User: Which surface does this 64-residue minibinder cover? Its target is an IrrE N-terminal-like domain-containing protein from Alphaproteobacteria, possibly just one domain of it.

Target: MFEPNWASPPGDTISRLAAAASVPIYELAARIGFEEDVFAGIMDGRVQICSEIAVALSSELGASSQFWTARYNQFVADKARISSSAPDQSLSTWGQTFPIRALRELGWLPKGSRGERLSDDVLRFFGCDSITNWNERYSSGIGQVAFRTSFAFESDEMATLAWLRVGEMQCENLSLARFSASNFKKRLPELKKLSALKRPELFFPKLQQACAENGVGLVSSKAPSGCRASGATWTNTKGNPIILLSFRYLSEDHFWFTFFHEAAHVVLHGTDHISVDGADPSPLGASVFEEEADAFAQNALVPSDLREEMLNGFPTRPFARKIARGAGVTPGIIVGQLQRAGVLQPQQLNDLKRRYKWEGSTTLPVLFQPRKYS

Starting binder: MKKYVKVTFKDKDGEKTEIFPFKDDDEWKELNDNLFVILAKLGVEDVVIDYLGDDDLDEELENQ

In silico complex, binder last:
Amino acid sequence: MFEPNWASPPGDTISRLAAAASVPIYELAARIGFEEDVFAGIMDGRVQICSEIAVALSSELGASSQFWTARYNQFVADKARISSSAPDQSLSTWGQTFPIRALRELGWLPKGSRGERLSDDVLRFFGCDSITNWNERYSSGIGQVAFRTSFAFESDEMATLAWLRVGEMQCENLSLARFSASNFKKRLPELKKLSALKRPELFFPKLQQACAENGVGLVSSKAPSGCRASGATWTNTKGNPIILLSFRYLSEDHFWFTFFHEAAHVVLHGTDHISVDGADPSPLGASVFEEEADAFAQNALVPSDLREEMLNGFPTRPFARKIARGAGVTPGIIVGQLQRAGVLQPQQLNDLKRRYKWEGSTTLPVLFQPRKYS
Amino acid sequence: MKKYVKVTFKDKDGEKTEIFPFKDDDEWKELNDNLFVILAKLGVEDVVIDYLGDDDLDEELENQ
Repeated sequence: MFEPNWASPPGDTISRLAAAASVPIYELAARIGFEEDVFAGIMDGRVQICSEIAVALSSELGASSQFWTARYNQFVADKARISSSAPDQSLSTWGQTFPIRALRELGWLPKGSRGERLSDDVLRFFGCDSITNWNERYSSGIGQVAFRTSFAFESDEMATLAWLRVGEMQCENLSLARFSASNFKKRLPELKKLSALKRPELFFPKLQQACAENGVGLVSSKAPSGCRASGATWTNTKGNPIILLSFRYLSEDHFWFTFFHEAAHVVLHGTDHISVDGADPSPLGASVFEEEADAFAQNALVPSDLREEMLNGFPTRPFARKIARGAGVTPGIIVGQLQRAGVLQPQQLNDLKRRYKWEGSTTLPVLFQPRKYS
Repeated sequence: MKKYVKVTFKDKDGEKTEIFPFKDDDEWKELNDNLFVILAKLGVEDVVIDYLGDDDLDEELENQ
């Protein structure tokens, strides 16, 4: 069977449609609101065409948003086909392309194996029976997030894939209702009340159960060294959205903001939206849809009229407590909002924030209680 | 040896399949560029591309 040794990126189609409409590429980038480097990534196939990018391309160039997603998926399939003939695809060497030390430190891989045995351990971790099966499984869906930017696998990308895989495994243990975006969205305002609970072992199971009742799988896991993500969103094979959180910044304000940010992707951006957030830089059409998710999270935590009062007031401890009472959140969350807005410097009022630490478990951290000084 | 590409796409009327010959990679690159433009204008929802040899083509024709 003859197969081409090249993959046509989406930019080949974008350029032809833009030319037919007499729109220069630089003007197209400006019209859809993506930064130049993000748009270049869309053109080269380095950035996933998620539903928000697909809608933007559809609006400016025509075609359905489903066409644009399918166009990208064909590029990924071609890229995966070409990659499967690479030298690093042999059973004796493939396993070493993963950050083995980091995965062993978390207890995700057994110690001591090398060569083919190591590759078998990695395949078992991913639930795959061969490198070919692994390539097929990770050529679409969750794998598209990790491989959209390169023809060669990087260890940071492999650390992220392993983290996402742990999230998948944890979700298999959840009993999820049928997903309803409207019901989940309606539930979100009451979920921020769980921020009153200090300890992750108290609030996280309750939050997880509430998400599961609306068909959303909420899971958490410490990220391995090399994975810089704070949160991720994707949809499993049963049609349930999954939210994975890393507790990267180990504070209540970052946790609750990240949760509502990922929830925004679930309710606003569709079940085909896949994101990994907190990695720098993010070339995903993140400027638009990430701004929508940020705005959603900000408004969910602090309603717009109260936000206006918050941003225009003098940010003292009593003021932060007053705003928190009105918003139904903790003062630490308000301090985080004020810091994000530039009203407070990053070092100010951090004593109002609850913080966490990793202790024993790699799934859920514990409340950090610093030593008292007398 | 002749080379073929099978294009399977889905529009509002259902799934459709077309088979195109090409001589070499340059002809396929030109066909590929034009093909996706046409599919975009037709408003298709999904597209899958498979590469066929002469033996694969004969099998496809026998299954019609």

Expert: It covers the target's N-terminal loop, including Phe2, Pro4 and Trp6, and a helical surface bearing Arg16, Leu17, Phe67, Arg71 and Gln74. The binder meets these mainly with its first helix and third strand. All structures and outcomes here are computed predictions, plausible but untested by experiment.

User: What does I49F do in the first trial?

Expert: It is predicted to leave stability about unchanged. On the binder's third strand, either side chain rests against target Gln74 while the backbone hydrogen-bonds to it. Binder Tyr51 gains a hydrogen bond to target Asp78, but the starting design remains the baseline.

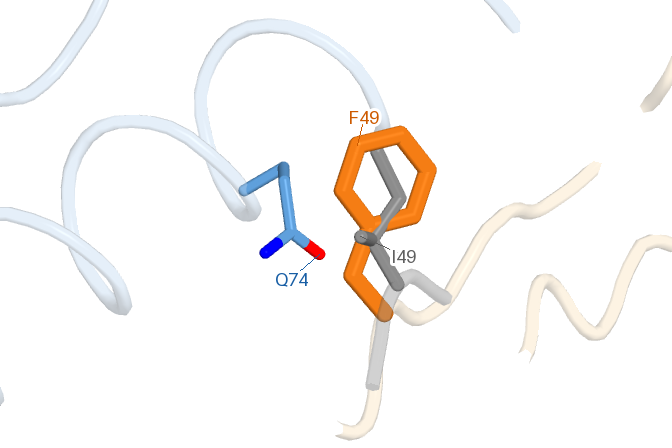
I49F beside target Gln74, with the old side chain in gray, the new one in orange and target residues in blue. In every panel, a dashed line is a polar contact in that particular model; the description keeps to bonds found in a majority of the models.

User: And F36D with A40Y?

Expert: The pair is predicted to destabilize the complex greatly. In the baseline's first helix, Phe36 lies against target Thr13, Phe67 and Arg71, and Ala40 also meets Phe67. The variant cannot be placed reliably. Burying a charge or crowding a snug spot could each be responsible.

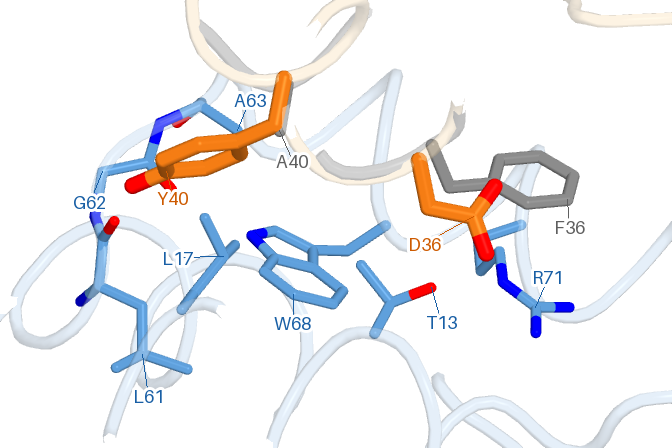
F36D and A40Y laid onto the baseline's pose, near target Thr13, Leu17, Trp68 and Arg71.

User: How does I49S fare?

Expert: Serine is predicted to destabilize the complex. Isoleucine's side chain leans on target Gln74, whereas this variant has no dependable pose. Since phenylalanine is tolerated, the position probably needs nonpolar bulk, for the interface or for the binder's own fold.

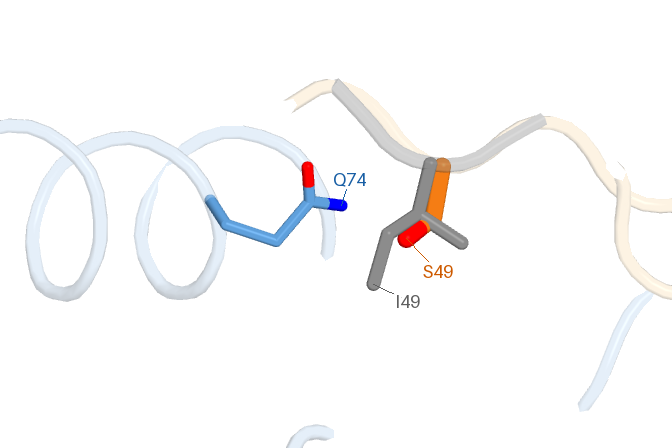
I49S beside target Gln74.

User: What about D25I, in the first helix?

Expert: Predicted stability holds roughly steady, so the baseline stays. Aspartate contacts target Phe2, while isoleucine reaches Pro4 and Trp6, and binder Tyr51 picks up target Arg81. The exchange appears to be an even one.

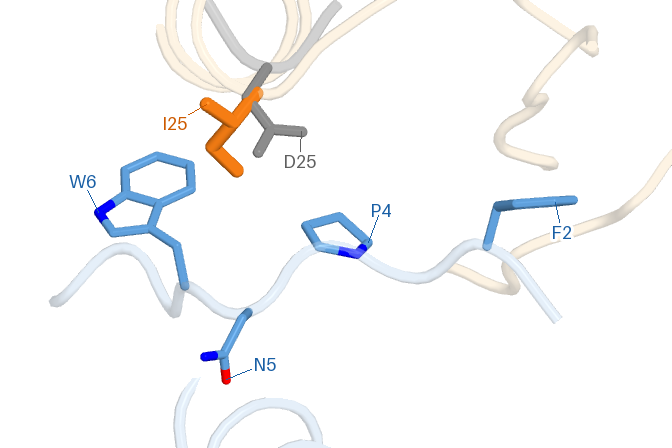
D25I with target Phe2, Pro4, Asn5 and Trp6.

User: What happens with Y51F?

Expert: This mutation is predicted to destabilize the complex. Tyr51, on the binder's third strand, sits against target Glu3 and Pro4, and without its hydroxyl the binder's placement becomes uncertain. A ring with a polar group may suit this partly charged neighbourhood, though the baseline's contacts do not establish that.

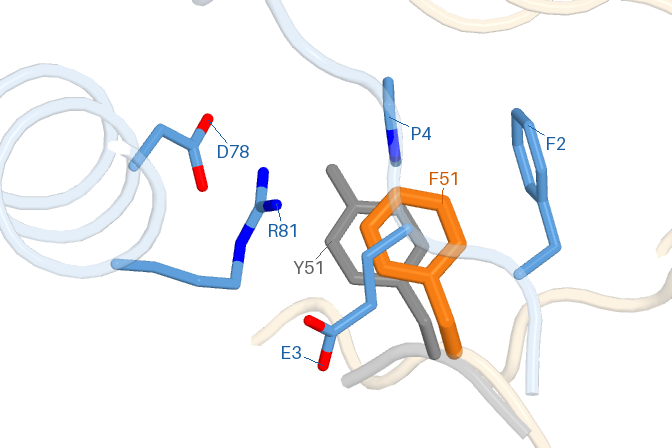
Y51F among target Phe2, Glu3, Pro4, Asp78 and Arg81.

User: And L39K?

Expert: A large destabilization is predicted. Leu39, in the binder's first helix, only grazes target Phe67, and the lysine variant yields no trustworthy pose. So small a contact hardly explains the result; perhaps the charge disturbs the packing that positions the helix.

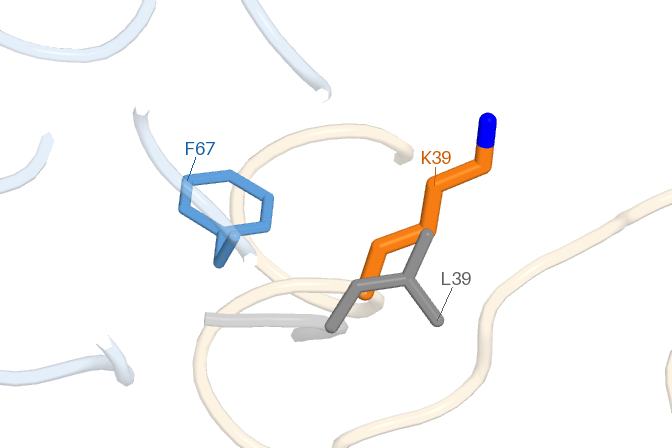
L39K near target Phe67.

User: What does F22V do?

Expert: It is predicted to stabilize the complex and becomes part of the baseline. On the second strand, valine keeps phenylalanine's contact with target Phe2. Binder Trp28 and Tyr51 now reach Phe2 as well, and Tyr51 adds target Arg81. The smaller side chain may let the target's loop settle closer.

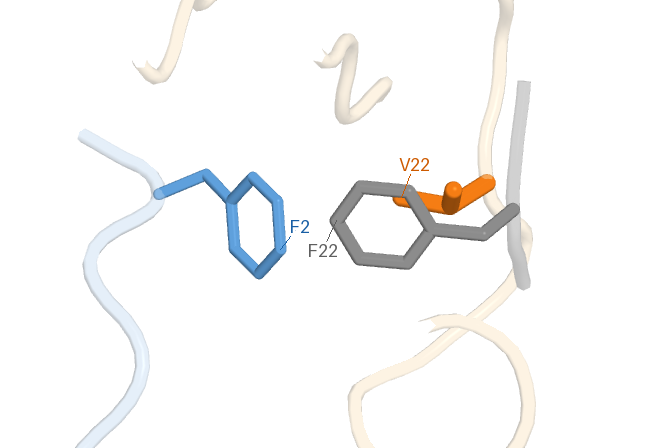
F22V beside target Phe2.

User: How about E45L together with Y51W?

Expert: Together they are predicted to stabilize the complex, and both carry forward. On the third strand, Glu45 rests on target Gln66, while leucine merely brushes Ser64, Gln66 and Phe67. Binder Tyr51 touches target Phe2, Pro4 and Arg81, while tryptophan covers Glu3, Pro4 and Trp6.

Elsewhere, binder Lys29 and Glu30 gain salt bridges to target Asp12 and Arg16, respectively, though some packing is lost, including binder Val22 against target Phe2. The broader ring plausibly suits the loop, but neither mutation is tested alone.

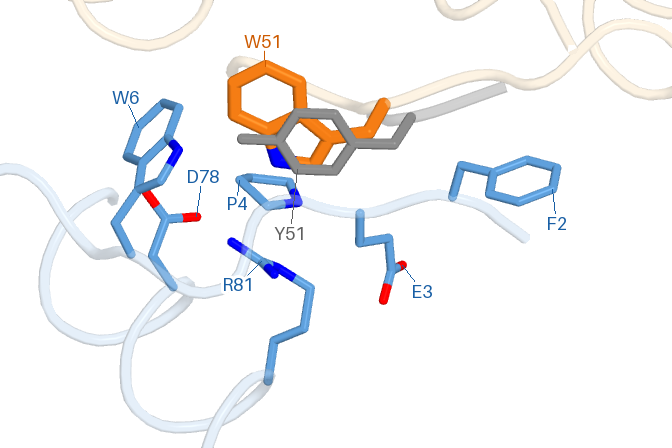
Y51W among target Phe2, Glu3, Pro4, Trp6, Asp78 and Arg81.

User: What comes of D46Y with I49N?

Expert: The prediction is a strongly destabilized complex. On the baseline's third strand, Asp46 skims target Ala70 and the Ile49 backbone hydrogen-bonds to target Gln74. The variant's contacts cannot be read with confidence. A penalty for polarity at position 49 would agree with I49S, but the tyrosine may contribute.

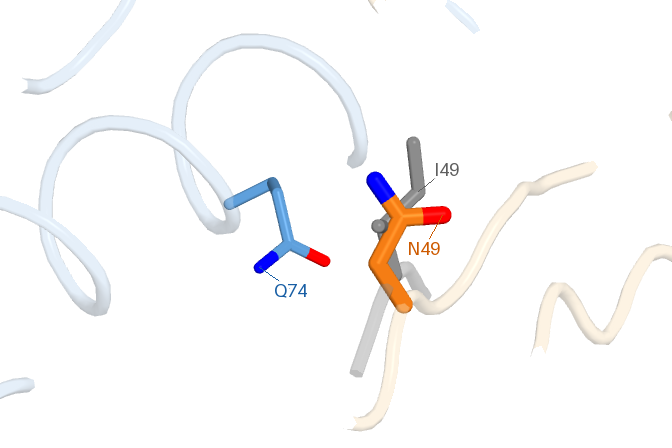
I49N beside target Gln74.

User: And W28A, in the first helix?

Expert: Alanine is predicted to stabilize the complex, so it joins the baseline. The tryptophan lies against target Glu3, Pro4 and Trp6, whereas alanine touches Phe2. Binder Val22 and Trp51 also pick up Phe2, and binder Asp25 gains a backbone hydrogen bond with target Trp6. The binder's Trp28 and Trp51 contact the same patch, so trimming one may relieve crowding.

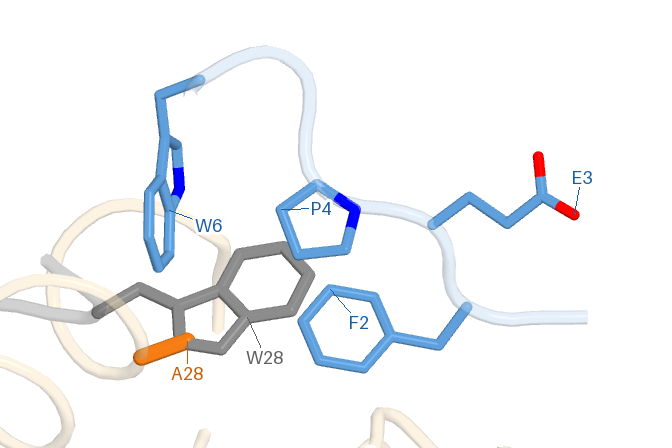
W28A with target Phe2, Glu3, Pro4 and Trp6.

User: What does F36H do?

Expert: It is predicted to destabilize the complex severely. Phenylalanine presses against target Phe67, Arg71 and Gln74; histidine keeps the first two and hydrogen-bonds to Gln74. The contacts alone do not explain the drop. A polar ring may pay more to shed water than that bond returns.

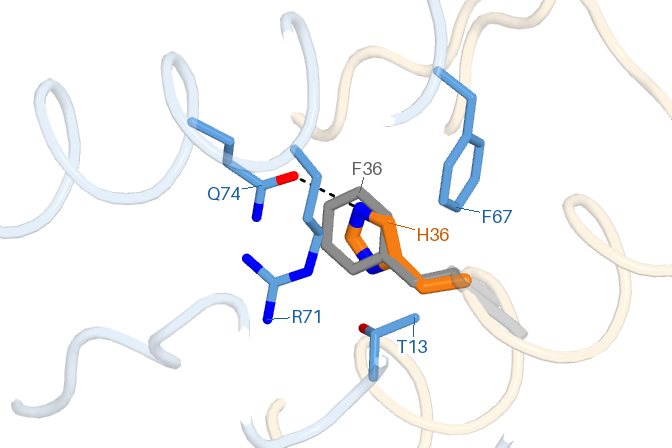
F36H among target Thr13, Phe67, Arg71 and Gln74.

User: What about F36Y with I49A?

Expert: This pair is also predicted to be strongly destabilizing. Tyrosine meets the same target residues as phenylalanine, and alanine retains the backbone hydrogen bond to target Gln74. A buried hydroxyl, lost bulk at position 49, or both could be the cost.

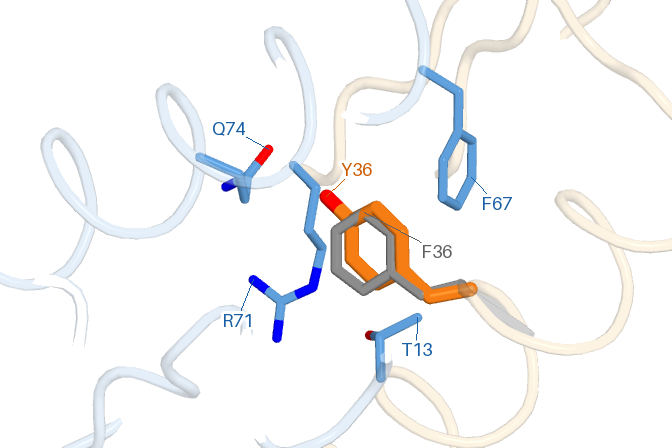
F36Y among target Thr13, Phe67, Arg71 and Gln74.

User: How does W51I compare with the baseline?

Expert: The complex is predicted to be destabilized. Isoleucine keeps target Pro4 and Trp6 but loses Phe2. Binder Val22 loses Phe2 too, and the salt bridges from binder Lys29 and Glu30 disappear. This suggests that tryptophan's broad face helps seat the wider interface.

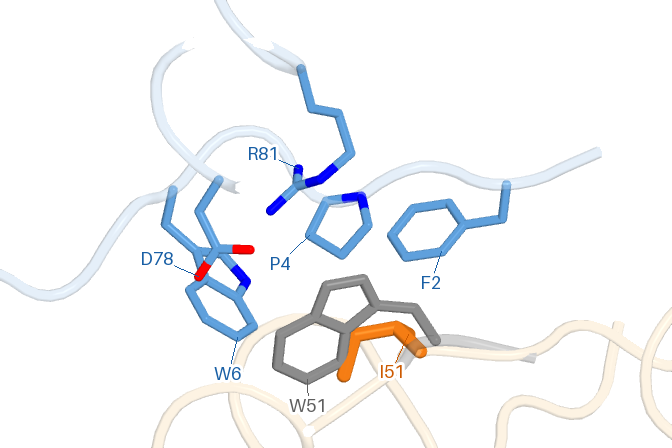
W51I with target Phe2, Pro4, Trp6, Asp78 and Arg81.

User: And N34W with V44F?

Expert: They are predicted to destabilize the complex by a wide margin. In the binder's first helix, Asn34 hydrogen-bonds to target Arg16, while tryptophan finds no lasting partner. In the following loop, Val44 has a backbone hydrogen bond with target Ser64, while phenylalanine only brushes Ser64 and Phe67. Binder Glu30 also loses its salt bridge to Arg16. The lost polar contacts probably matter, though the blame cannot be divided between the mutations.

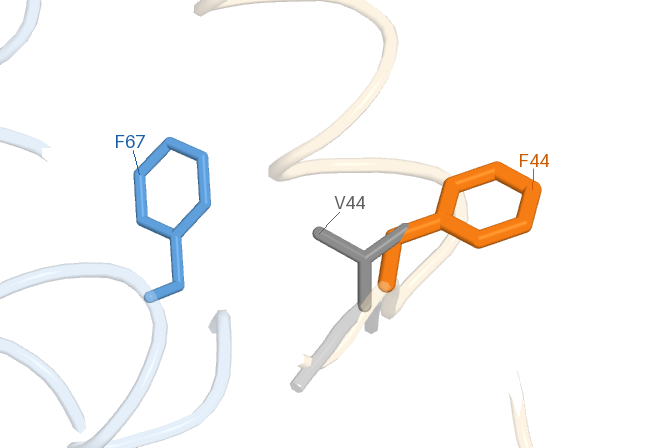
V44F near target Phe67.

User: What about D25I with L45H?

Expert: The combination is predicted to destabilize the complex. Isoleucine keeps the backbone hydrogen bond with target Trp6 and adds contact with Pro4. Histidine, like leucine, lightly touches target Ser64, Gln66 and Phe67. These contacts offer no clear cause. D25I alone is neutral, which casts suspicion on histidine, but that trial uses a different baseline.

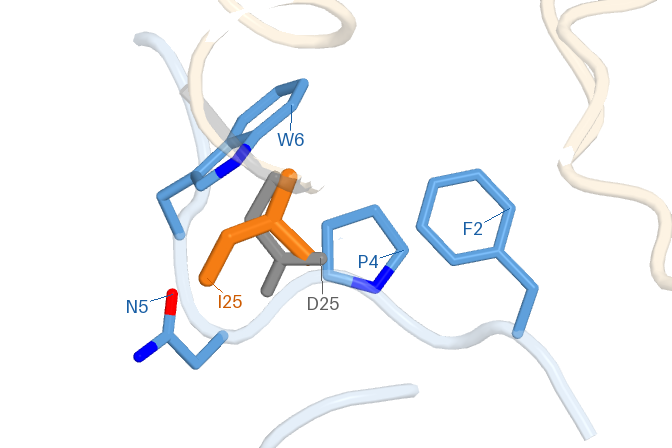
D25I near target Phe2, Pro4, Asn5 and Trp6.

User: Which design ranks best overall?

Expert: The one carrying F22V, W28A, E45L and Y51W. Together these are predicted to stabilize the complex greatly relative to the start, with a confidently modelled interface.

Final binder: MKKYVKVTFKDKDGEKTEIFPVKDDDEAKELNDNLFVILAKLGVLDVVIDWLGDDDLDEELENQ

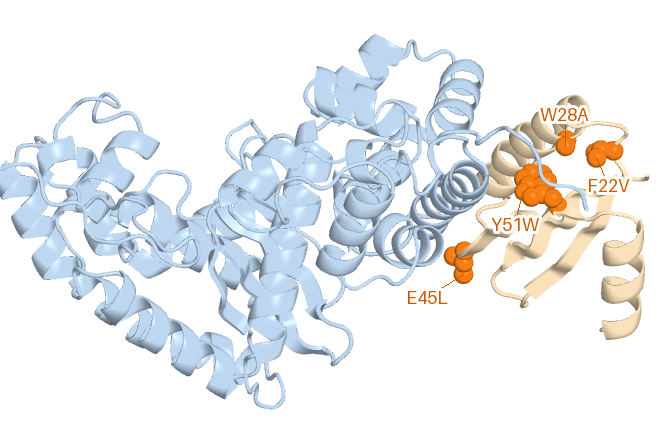
The whole final complex, with the target in pale blue, the binder in pale orange and side chains that differ from the start as orange spheres.

User: So what does this target want from a binder?

Expert: At the target's Phe2, Pro4 and Trp6, the predictions favor a broad aromatic side chain at binder position 51, with smaller ones nearby at 22 and 28. Against target Phe67 and Arg71, they favor phenylalanine at 36. Nonpolar bulk appears useful at 39 and 49, while leucine at 45 is supported only in combination.

Around these patches, the favored design keeps salt bridges from binder Lys29 to target Asp12 and from binder Glu30 and Asp33 to target Arg16. It also has hydrogen bonds linking binder Asn34 to target Arg16, and backbone hydrogen bonds linking positions 44 and 49 to target Ser64 and Gln74.

The predictions disfavor polar or charged replacements at 36, 39 and 49, and narrower side chains at 51. Large rings at 34, 40, 44 and 46 are also suspect, though they appear only in paired mutations.